# Editing a minibinder against a DUF4375 domain-containing protein

The target is a DUF4375 domain-containing protein from Stenotrophomonas.

Target sequence: MQDQRYFAINALINDVYRGGLDAYFQNSAGGYIAEALAGLGEMQQLDVRDIVLAAQQLLFGNEAMEDHHAQRRLQIYRADGYLDDEVETALDALDGRFYALVDDGQLEELLKAYAERHRLYAAF

Starting binder: MELEKELLDFLYDMKEAVENGEDVSDMKEELMERVKEIAKISVLGAILYVTAPSVLEMDDPEDILWDVNEAIDNTEDYIEEKEEEEQ

The two are predicted to dock like this:
Amino acid sequence: MQDQRYFAINALINDVYRGGLDAYFQNSAGGYIAEALAGLGEMQQLDVRDIVLAAQQLLFGNEAMEDHHAQRRLQIYRADGYLDDEVETALDALDGRFYALVDDGQLEELLKAYAERHRLYAAF
Amino acid sequence: MELEKELLDFLYDMKEAVENGEDVSDMKEELMERVKEIAKISVLGAILYVTAPSVLEMDDPEDILWDVNEAIDNTEDYIEEKEEEEQ
């Protein structure tokens, strides 16, 4: 459980930094959102967790997320490969808040401490 | 960074095999084993840990190639960052 949460959050941060919140949901890491949200709650990163939830609501609405990231891409993007303009604008705002909160809350340092505390790196 | 550089070489071999229409079933399993070993020593392994299970489940070569390309990009960026830190 703790190893799955650690992996899920690292992949979340990586994907959002590389391509924004929609990149996360369209990639394999998005399938681990439950583990990411649980880990963020465990680490008291509730504002980051709420941003991920808001992005999920923005991209999928009332539709259940497909398990397969190839199918999630069909849910997220129009046939021409673009987001709706209004969704894109709202998502850009969420991206900016995500970056600021991860930097301000030092989430990457908290993850390093989490991994050390739970021996998720090989110590042997 | 020997394991990470070996992974990158493996990923390029896997990419070529997928592009050539080859059966990559054994390479899928090897990818998971390599990622598990790297996850013991670095955040790169943690980032890739969610990619390897997805590749195992994919049958469509385009989907497999998507995940392999993402793994290559992440691995290259990690290696470049660490080499810059050593200069």
């Amino acid at each position: 459980m703790q190893d799955q949460r650690y992996f899920a959050i690292n992949a979340l941060i990586n994907d959002v930094y590389r391509g924004g919140l929609d990149a996360y949901f369209q990639n394999s890491a998005g399938g681990y959102i439950a583990e990411a949200l649980a880990g963020l709650g465990e680490m008291q990163q509730l504002d980051v967790r709420d941003i991920v939830l808001a992005a999920q609501q923005l991209l999928f609405g009332n539709e259940a997320m497909e398990d397969h990231h190839a199918q999630r891409r069909l849910q997220i993007y129009r046939a021409d490969g673009y987001l709706d303009d209004e969704v894109e604008t709202a998502l850009d705002a969420l991206d900016g808040r995500f970056y600021a909160l991860v930097d301000d809350g030092q989430l990457e340092e908290l993850l390093k401490a989490y991994a050390e505390r739970h021996r998720l790196y090989a110590a042997f | 960074m020997e394991l990470e550089k070996e992974l990158l070489d493996f990923l390029y071999d896997m990419k070529e095999a997928v592009e050539n229409g080859e059966d990559v079933s054994d390479m899928k399993e090897e990818l998971m084993e390599r990622v598990k070993e790297i996850a013991k020593i670095s955040v790169l392994g943690a980032i890739l840990y969610v990619t390897a299970p997805s590749v195992l489940e994919m049958d469509d070569p385009e989907d497999i190639l998507w995940d392999v390309n993402e793994a290559i990009d992440n691995t290259e960026d990690y290696i470049e960052e660490k080499e810059e830190e050593e200069q």

Every structure here is computed, and every effect reflects a prediction of the interface rather than a measurement.

## Step 1: D67L

Problem: What happens when leucine replaces Asp67 in binder helix 4?

Solution: The variant ranks far lower, so the starting design remains the baseline. Asp67 hydrogen-bonds to the target's His69, which a leucine side chain cannot do. Losing that polar partner may be why the binder can no longer be placed reliably.

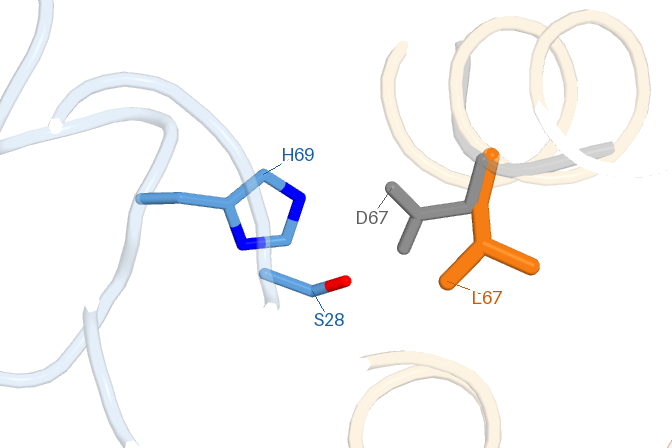
D67L overlaid on the earlier pose near target Ser28 and His69, with the old side chain gray, the new one orange and target residues blue. Dashes in these pictures mark polar contacts in a single prediction; the description keeps to bonds found in a majority of the models.

## Step 2: L56E

Problem: How does the design respond to glutamate in place of Leu56, in helix 3?

Solution: The predicted effect is positive, and L56E enters the baseline. Neither side chain keeps steady contact with the target, but binder Trp66 and Asp67 now rest against target His69. The benefit seems indirect, perhaps a small shift in how the binder sits.

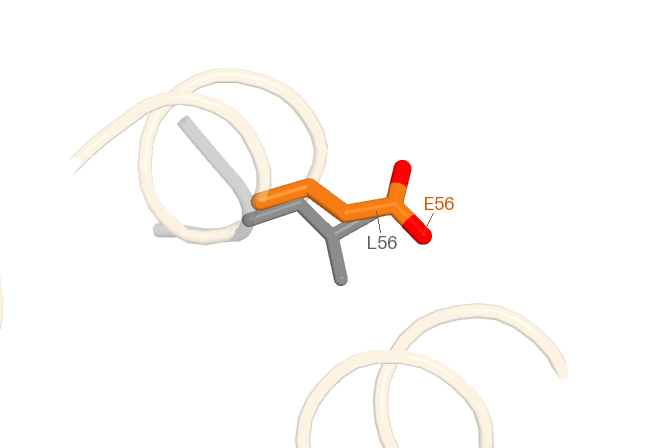
L56E, with no target residue near enough to draw.

## Step 3: M14L and E70H

Problem: What comes of pairing M14L in helix 1 with E70H in helix 4?

Solution: The pair underperforms badly in silico and is dropped. Met14 lies away from the interface, while Glu70 only grazes target Arg18 and Asn27. The variant has no trustworthy binding position, and this step cannot separate the two edits.

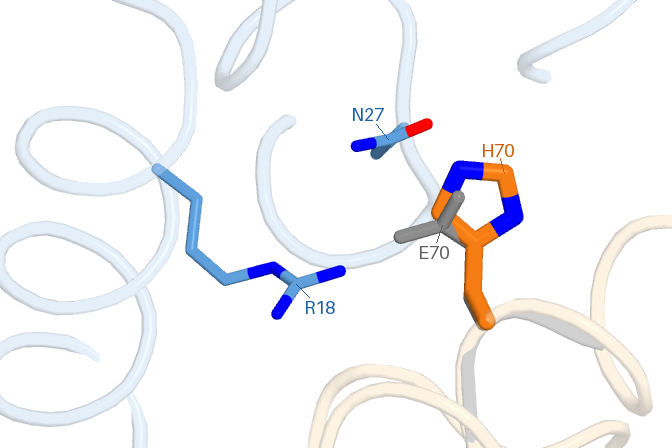
E70H overlaid on the earlier pose near target Arg18 and Asn27.

## Step 4: A46K and N74D

Problem: What if helix 3 gains a positive charge through A46K and helix 4 a negative one through N74D?

Solution: This is expected to be a much weaker binder, so the baseline stands. Ala46 nestles against target Tyr6, Phe7 and Asn10, and Asn74 hydrogen-bonds to target Asn14. A long lysine could crowd the first site, and aspartate lacks asparagine's hydrogen-bond donor. Either could explain why the model finds no convincing complex.

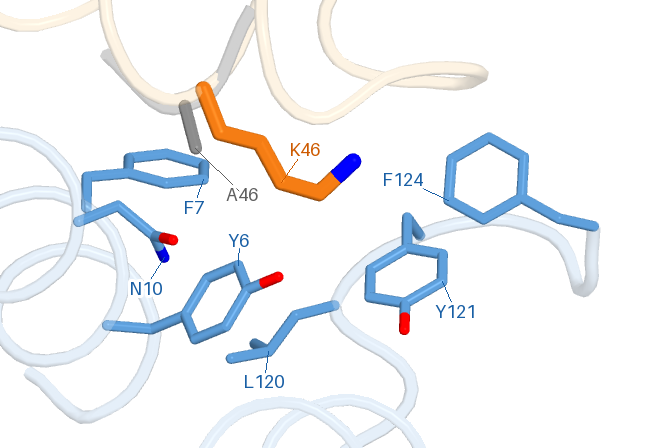
A46K with target Tyr6, Phe7, Asn10, Leu120, Tyr121 and Phe124.

## Step 5: A39S

Problem: What does adding a hydroxyl to Ala39, in helix 2, do?

Solution: A39S is predicted to be severely damaging and is discarded. The alanine methyl lies against target Phe7, whereas with serine the binder's placement becomes uncertain. This aromatic surface probably suits a nonpolar neighbor better.

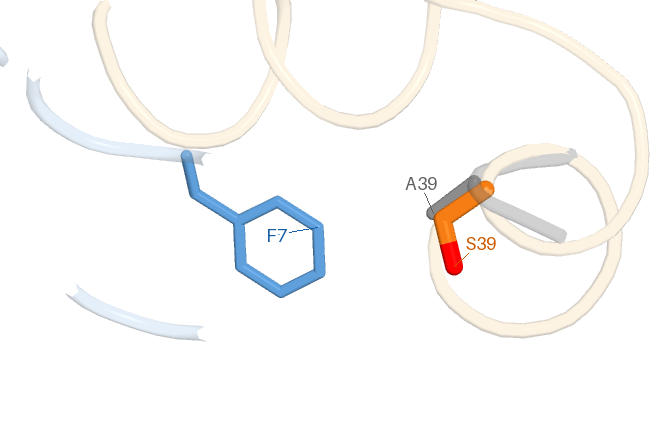
A39S overlaid on the earlier pose beside target Phe7.

## Step 6: E70H

Problem: How does E70H fare by itself?

Solution: It ranks far below the baseline and is not kept. Glu70's light touch on target Arg18 and Asn27 gives way to an unresolved interface. Losing a negative charge near the arginine might matter, though such faint contacts explain little. Step 3 evidently did not need M14L to fall.

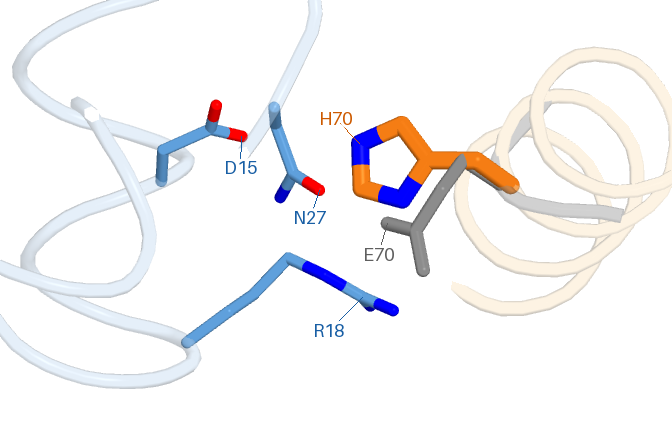
E70H overlaid on the earlier pose near target Asp15, Arg18 and Asn27.

## Step 7: P53K and E70H

Problem: And if E70H is combined with P53K in helix 3?

Solution: Together they outperform the baseline by a wide margin in silico, and both are carried forward. His70 hydrogen-bonds to target Asp15 and leans on Asn27, while binder Ala39 gains contact with target Phe124. Lys53, like the proline before it, merely brushes target Tyr32.

Only P53K distinguishes this design from step 6, so histidine's fate depends on its context. Removing a proline may relax helix 3 and let His70 reach its partners, but P53K is never tested alone.

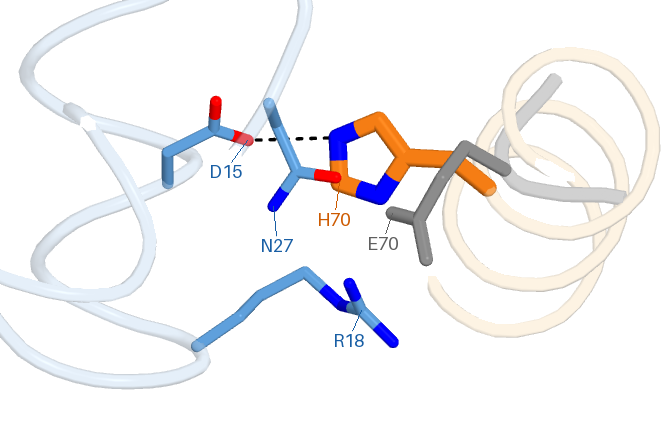
E70H with target Asp15, Arg18 and Asn27.

## Step 8: A39K

Problem: What follows when Ala39, in helix 2, becomes lysine?

Solution: The predicted effect is strongly negative, and alanine stays. Lys39 meets target Phe7 instead of Phe124, and binder Lys40 loses its hold on Phe124 too. Taken with the serine result, this suggests a site for something both small and nonpolar.

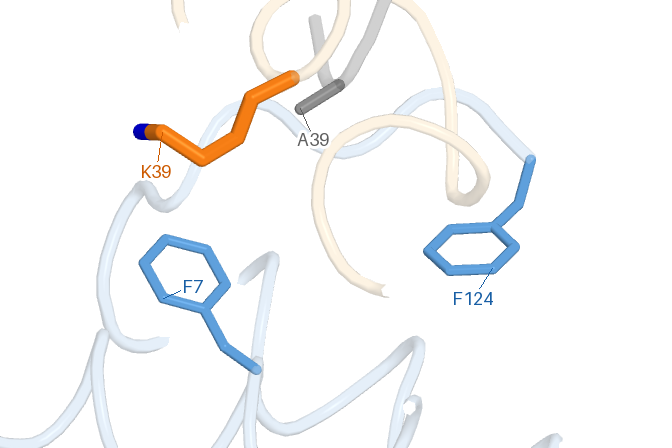
A39K with target Phe7 and Phe124.

## Step 9: A46Y and M58L

Problem: What is the effect of A46Y in helix 3 together with M58L in the following loop?

Solution: The design ranks far lower, and neither edit is retained. Tyr46 keeps target Tyr6 and Phe7, loses Asn10, and reaches Leu120 and Tyr121, hydrogen-bonding to the Leu120 backbone. Leu58 only skims target His68 and His69, where methionine sat snugly. The bulky ring may pry the binder from its seat despite its new contacts, although the edits are not separated here.

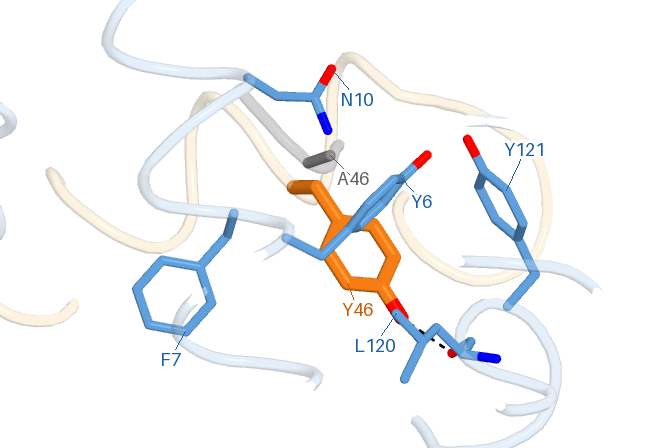
A46Y with target Tyr6, Phe7, Asn10, Leu120 and Tyr121.

## Step 10: K40Y

Problem: How does tyrosine compare with Lys40 in helix 2?

Solution: K40Y is expected to give a weaker binder, so lysine remains. Lys40 lies along target Phe124, while Tyr40 contacts target Tyr121 instead. A flexible chain may follow the Phe124 ring more easily than a rigid aromatic can.

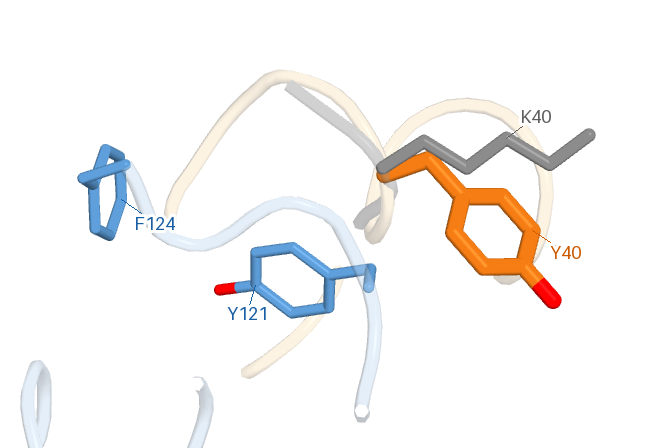
K40Y with target Tyr121 and Phe124.

## Step 11: D63R and D73E

Problem: What happens when helix 4 takes both D63R and D73E?

Solution: A large drop in rank leaves the baseline unchanged. Binder Asp63 sits at the fringe of target His68, His69 and Ala70, and binder Asp73 forms a salt bridge with target Arg18. The variant yields no dependable complex. Arginine might be repelled by target Arg73, which pairs with Asp63 in the starting design, or the longer glutamate might misalign the Arg18 bridge.

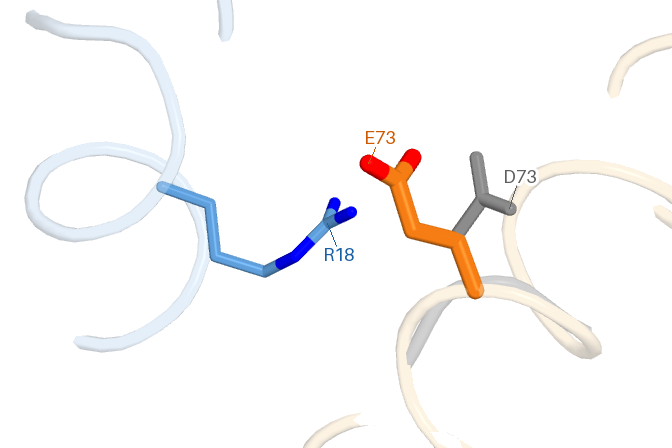
D73E overlaid on the earlier pose beside target Arg18.

## Step 12: A46M and D67H

Problem: How do A46M in helix 3 and D67H in helix 4 work together?

Solution: They are predicted to be highly damaging and are set aside. They alter both the close fit against target Tyr6, Phe7 and Asn10 and the hydrogen bond to target His69, and no credible docking emerges. Both positions appear in earlier losses, so either edit could be responsible.

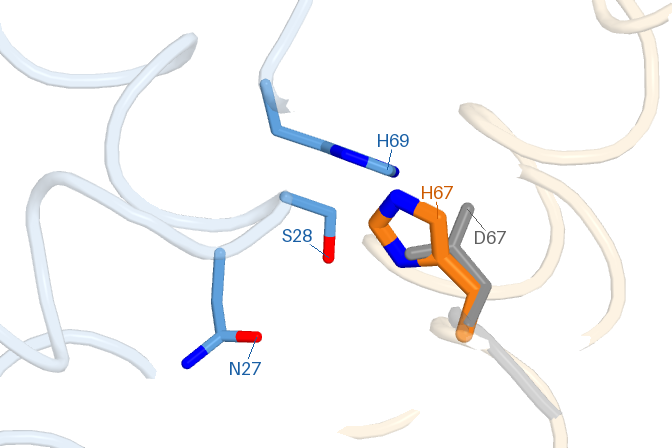
D67H overlaid on the earlier pose near target Asn27, Ser28 and His69.

## Step 13: V50P and M58L

Problem: What results from V50P in helix 3 alongside M58L in the loop?

Solution: The combination is predicted to be advantageous, and both edits join the baseline. Pro50 gives up valine's contact with target Phe7 but keeps Ala11, Ala29 and Tyr32. Leu58 rests on target His69, no longer on His68, and the backbone of binder Thr51 gains a hydrogen bond to target Ser28.

Proline may reshape the helix enough to allow that bond, though neither edit can claim the gain alone. Leucine's presence here also points suspicion at A46Y in step 9.

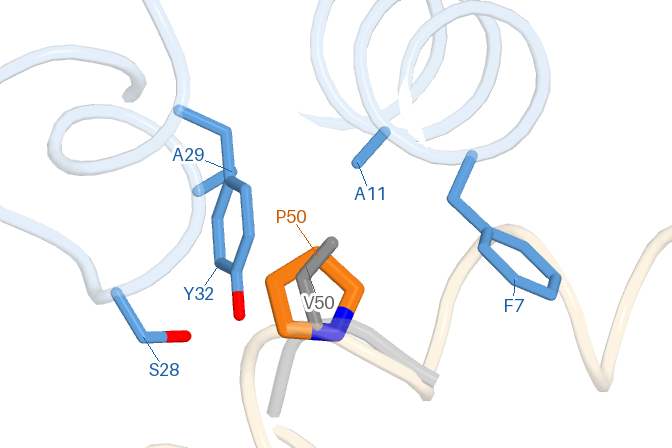
V50P with target Phe7, Ala11, Ser28, Ala29 and Tyr32.

## Step 14: I38V

Problem: What does shortening Ile38 to valine do in helix 2?

Solution: I38V is predicted to be tolerated, with no clear gain, so the baseline keeps isoleucine. Neither residue engages the target consistently, and the binder can apparently spare the carbon.

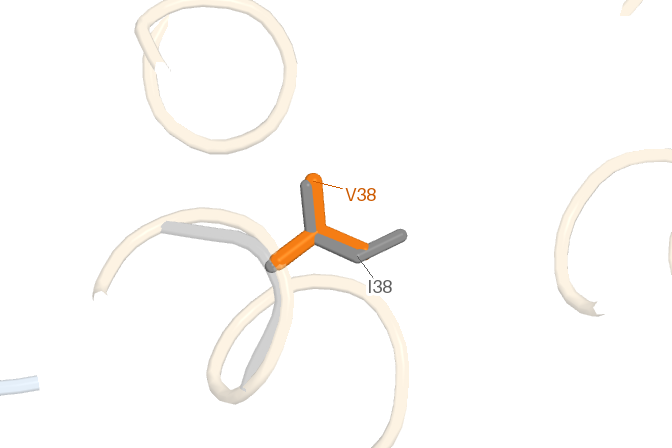
I38V, with no target residue within drawing range.

## Step 15: E2K

Problem: What comes of reversing the charge of Glu2, in helix 1?

Solution: The predicted effect is neutral, and E2K is not adopted. Neither side chain makes lasting contact with the target, which probably leaves the charge little to act on.

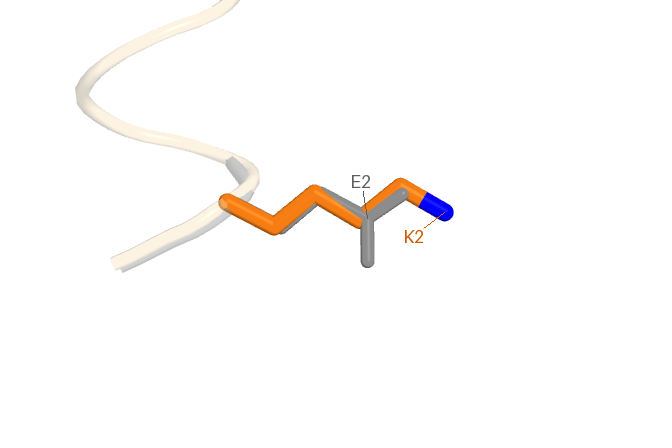
E2K, with no target residue close enough to show.

## Step 16: E2K and E80K

Problem: What if E2K is joined by E80K in helix 4?

Solution: The design ranks about level with the baseline, which stays. Both positions remain clear of the interface, so even this larger shift in charge seems to matter little.

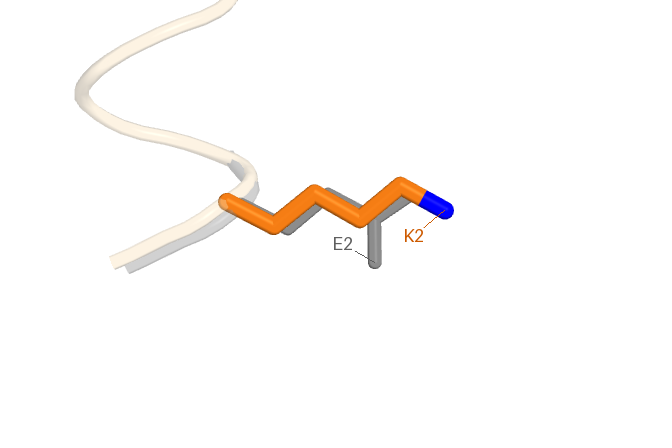
E2K in the double variant, with no target residue near enough to draw.

## What the target wants

The best design comes from step 13 and carries V50P, P53K, L56E, M58L and E70H. It ranks far higher than the start, with a confidently predicted interface.

Final binder: MELEKELLDFLYDMKEAVENGEDVSDMKEELMERVKEIAKISVLGAILYPTAKSVEELDDPEDILWDVNHAIDNTEDYIEEKEEEEQ

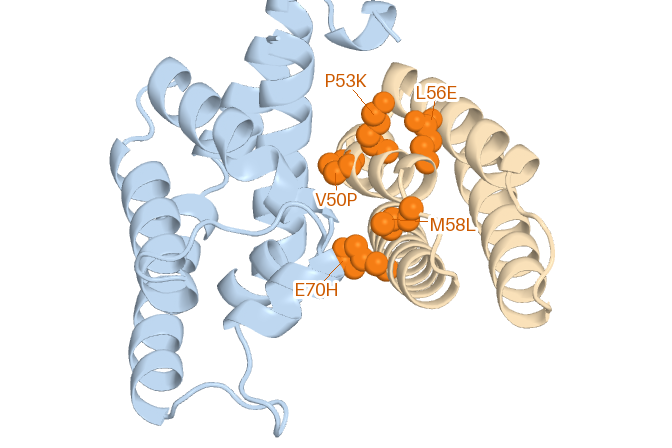
The final complex, with the target pale blue, the binder pale orange and side chains that differ from the start as orange spheres.

The predictions favor compact, nonpolar residues against the target's aromatic surface: binder Ala39 at Phe124, Ala46 at Tyr6, Phe7 and Asn10, and Pro50 at Ala11, Ala29 and Tyr32. Binder Val43, Ile47 and Tyr49 extend this patch, with flexible Lys40 and loop residue Leu58 on its flanks.

Elsewhere they favor well-placed polar partners. Binder Thr51 bonds to target Ser28, Trp66 to Asn27, Asp67 to His69, His70 to Asp15, and Asn74 to Asn14 and Arg18. Binder Asp73 and Asp77 supply negative charge to target Arg18. His70 is favored only in the company of Lys53, and Glu56 appears to help indirectly.

The predictions argue against polar or long side chains at binder position 39, tyrosine at 40 and leucine at 67. Bulk at 46 and the substitutions at 63, 73 and 74 also look risky, though these are seen only in paired edits. The edits tried at 2, 38 and 80, away from the target, make little predicted difference.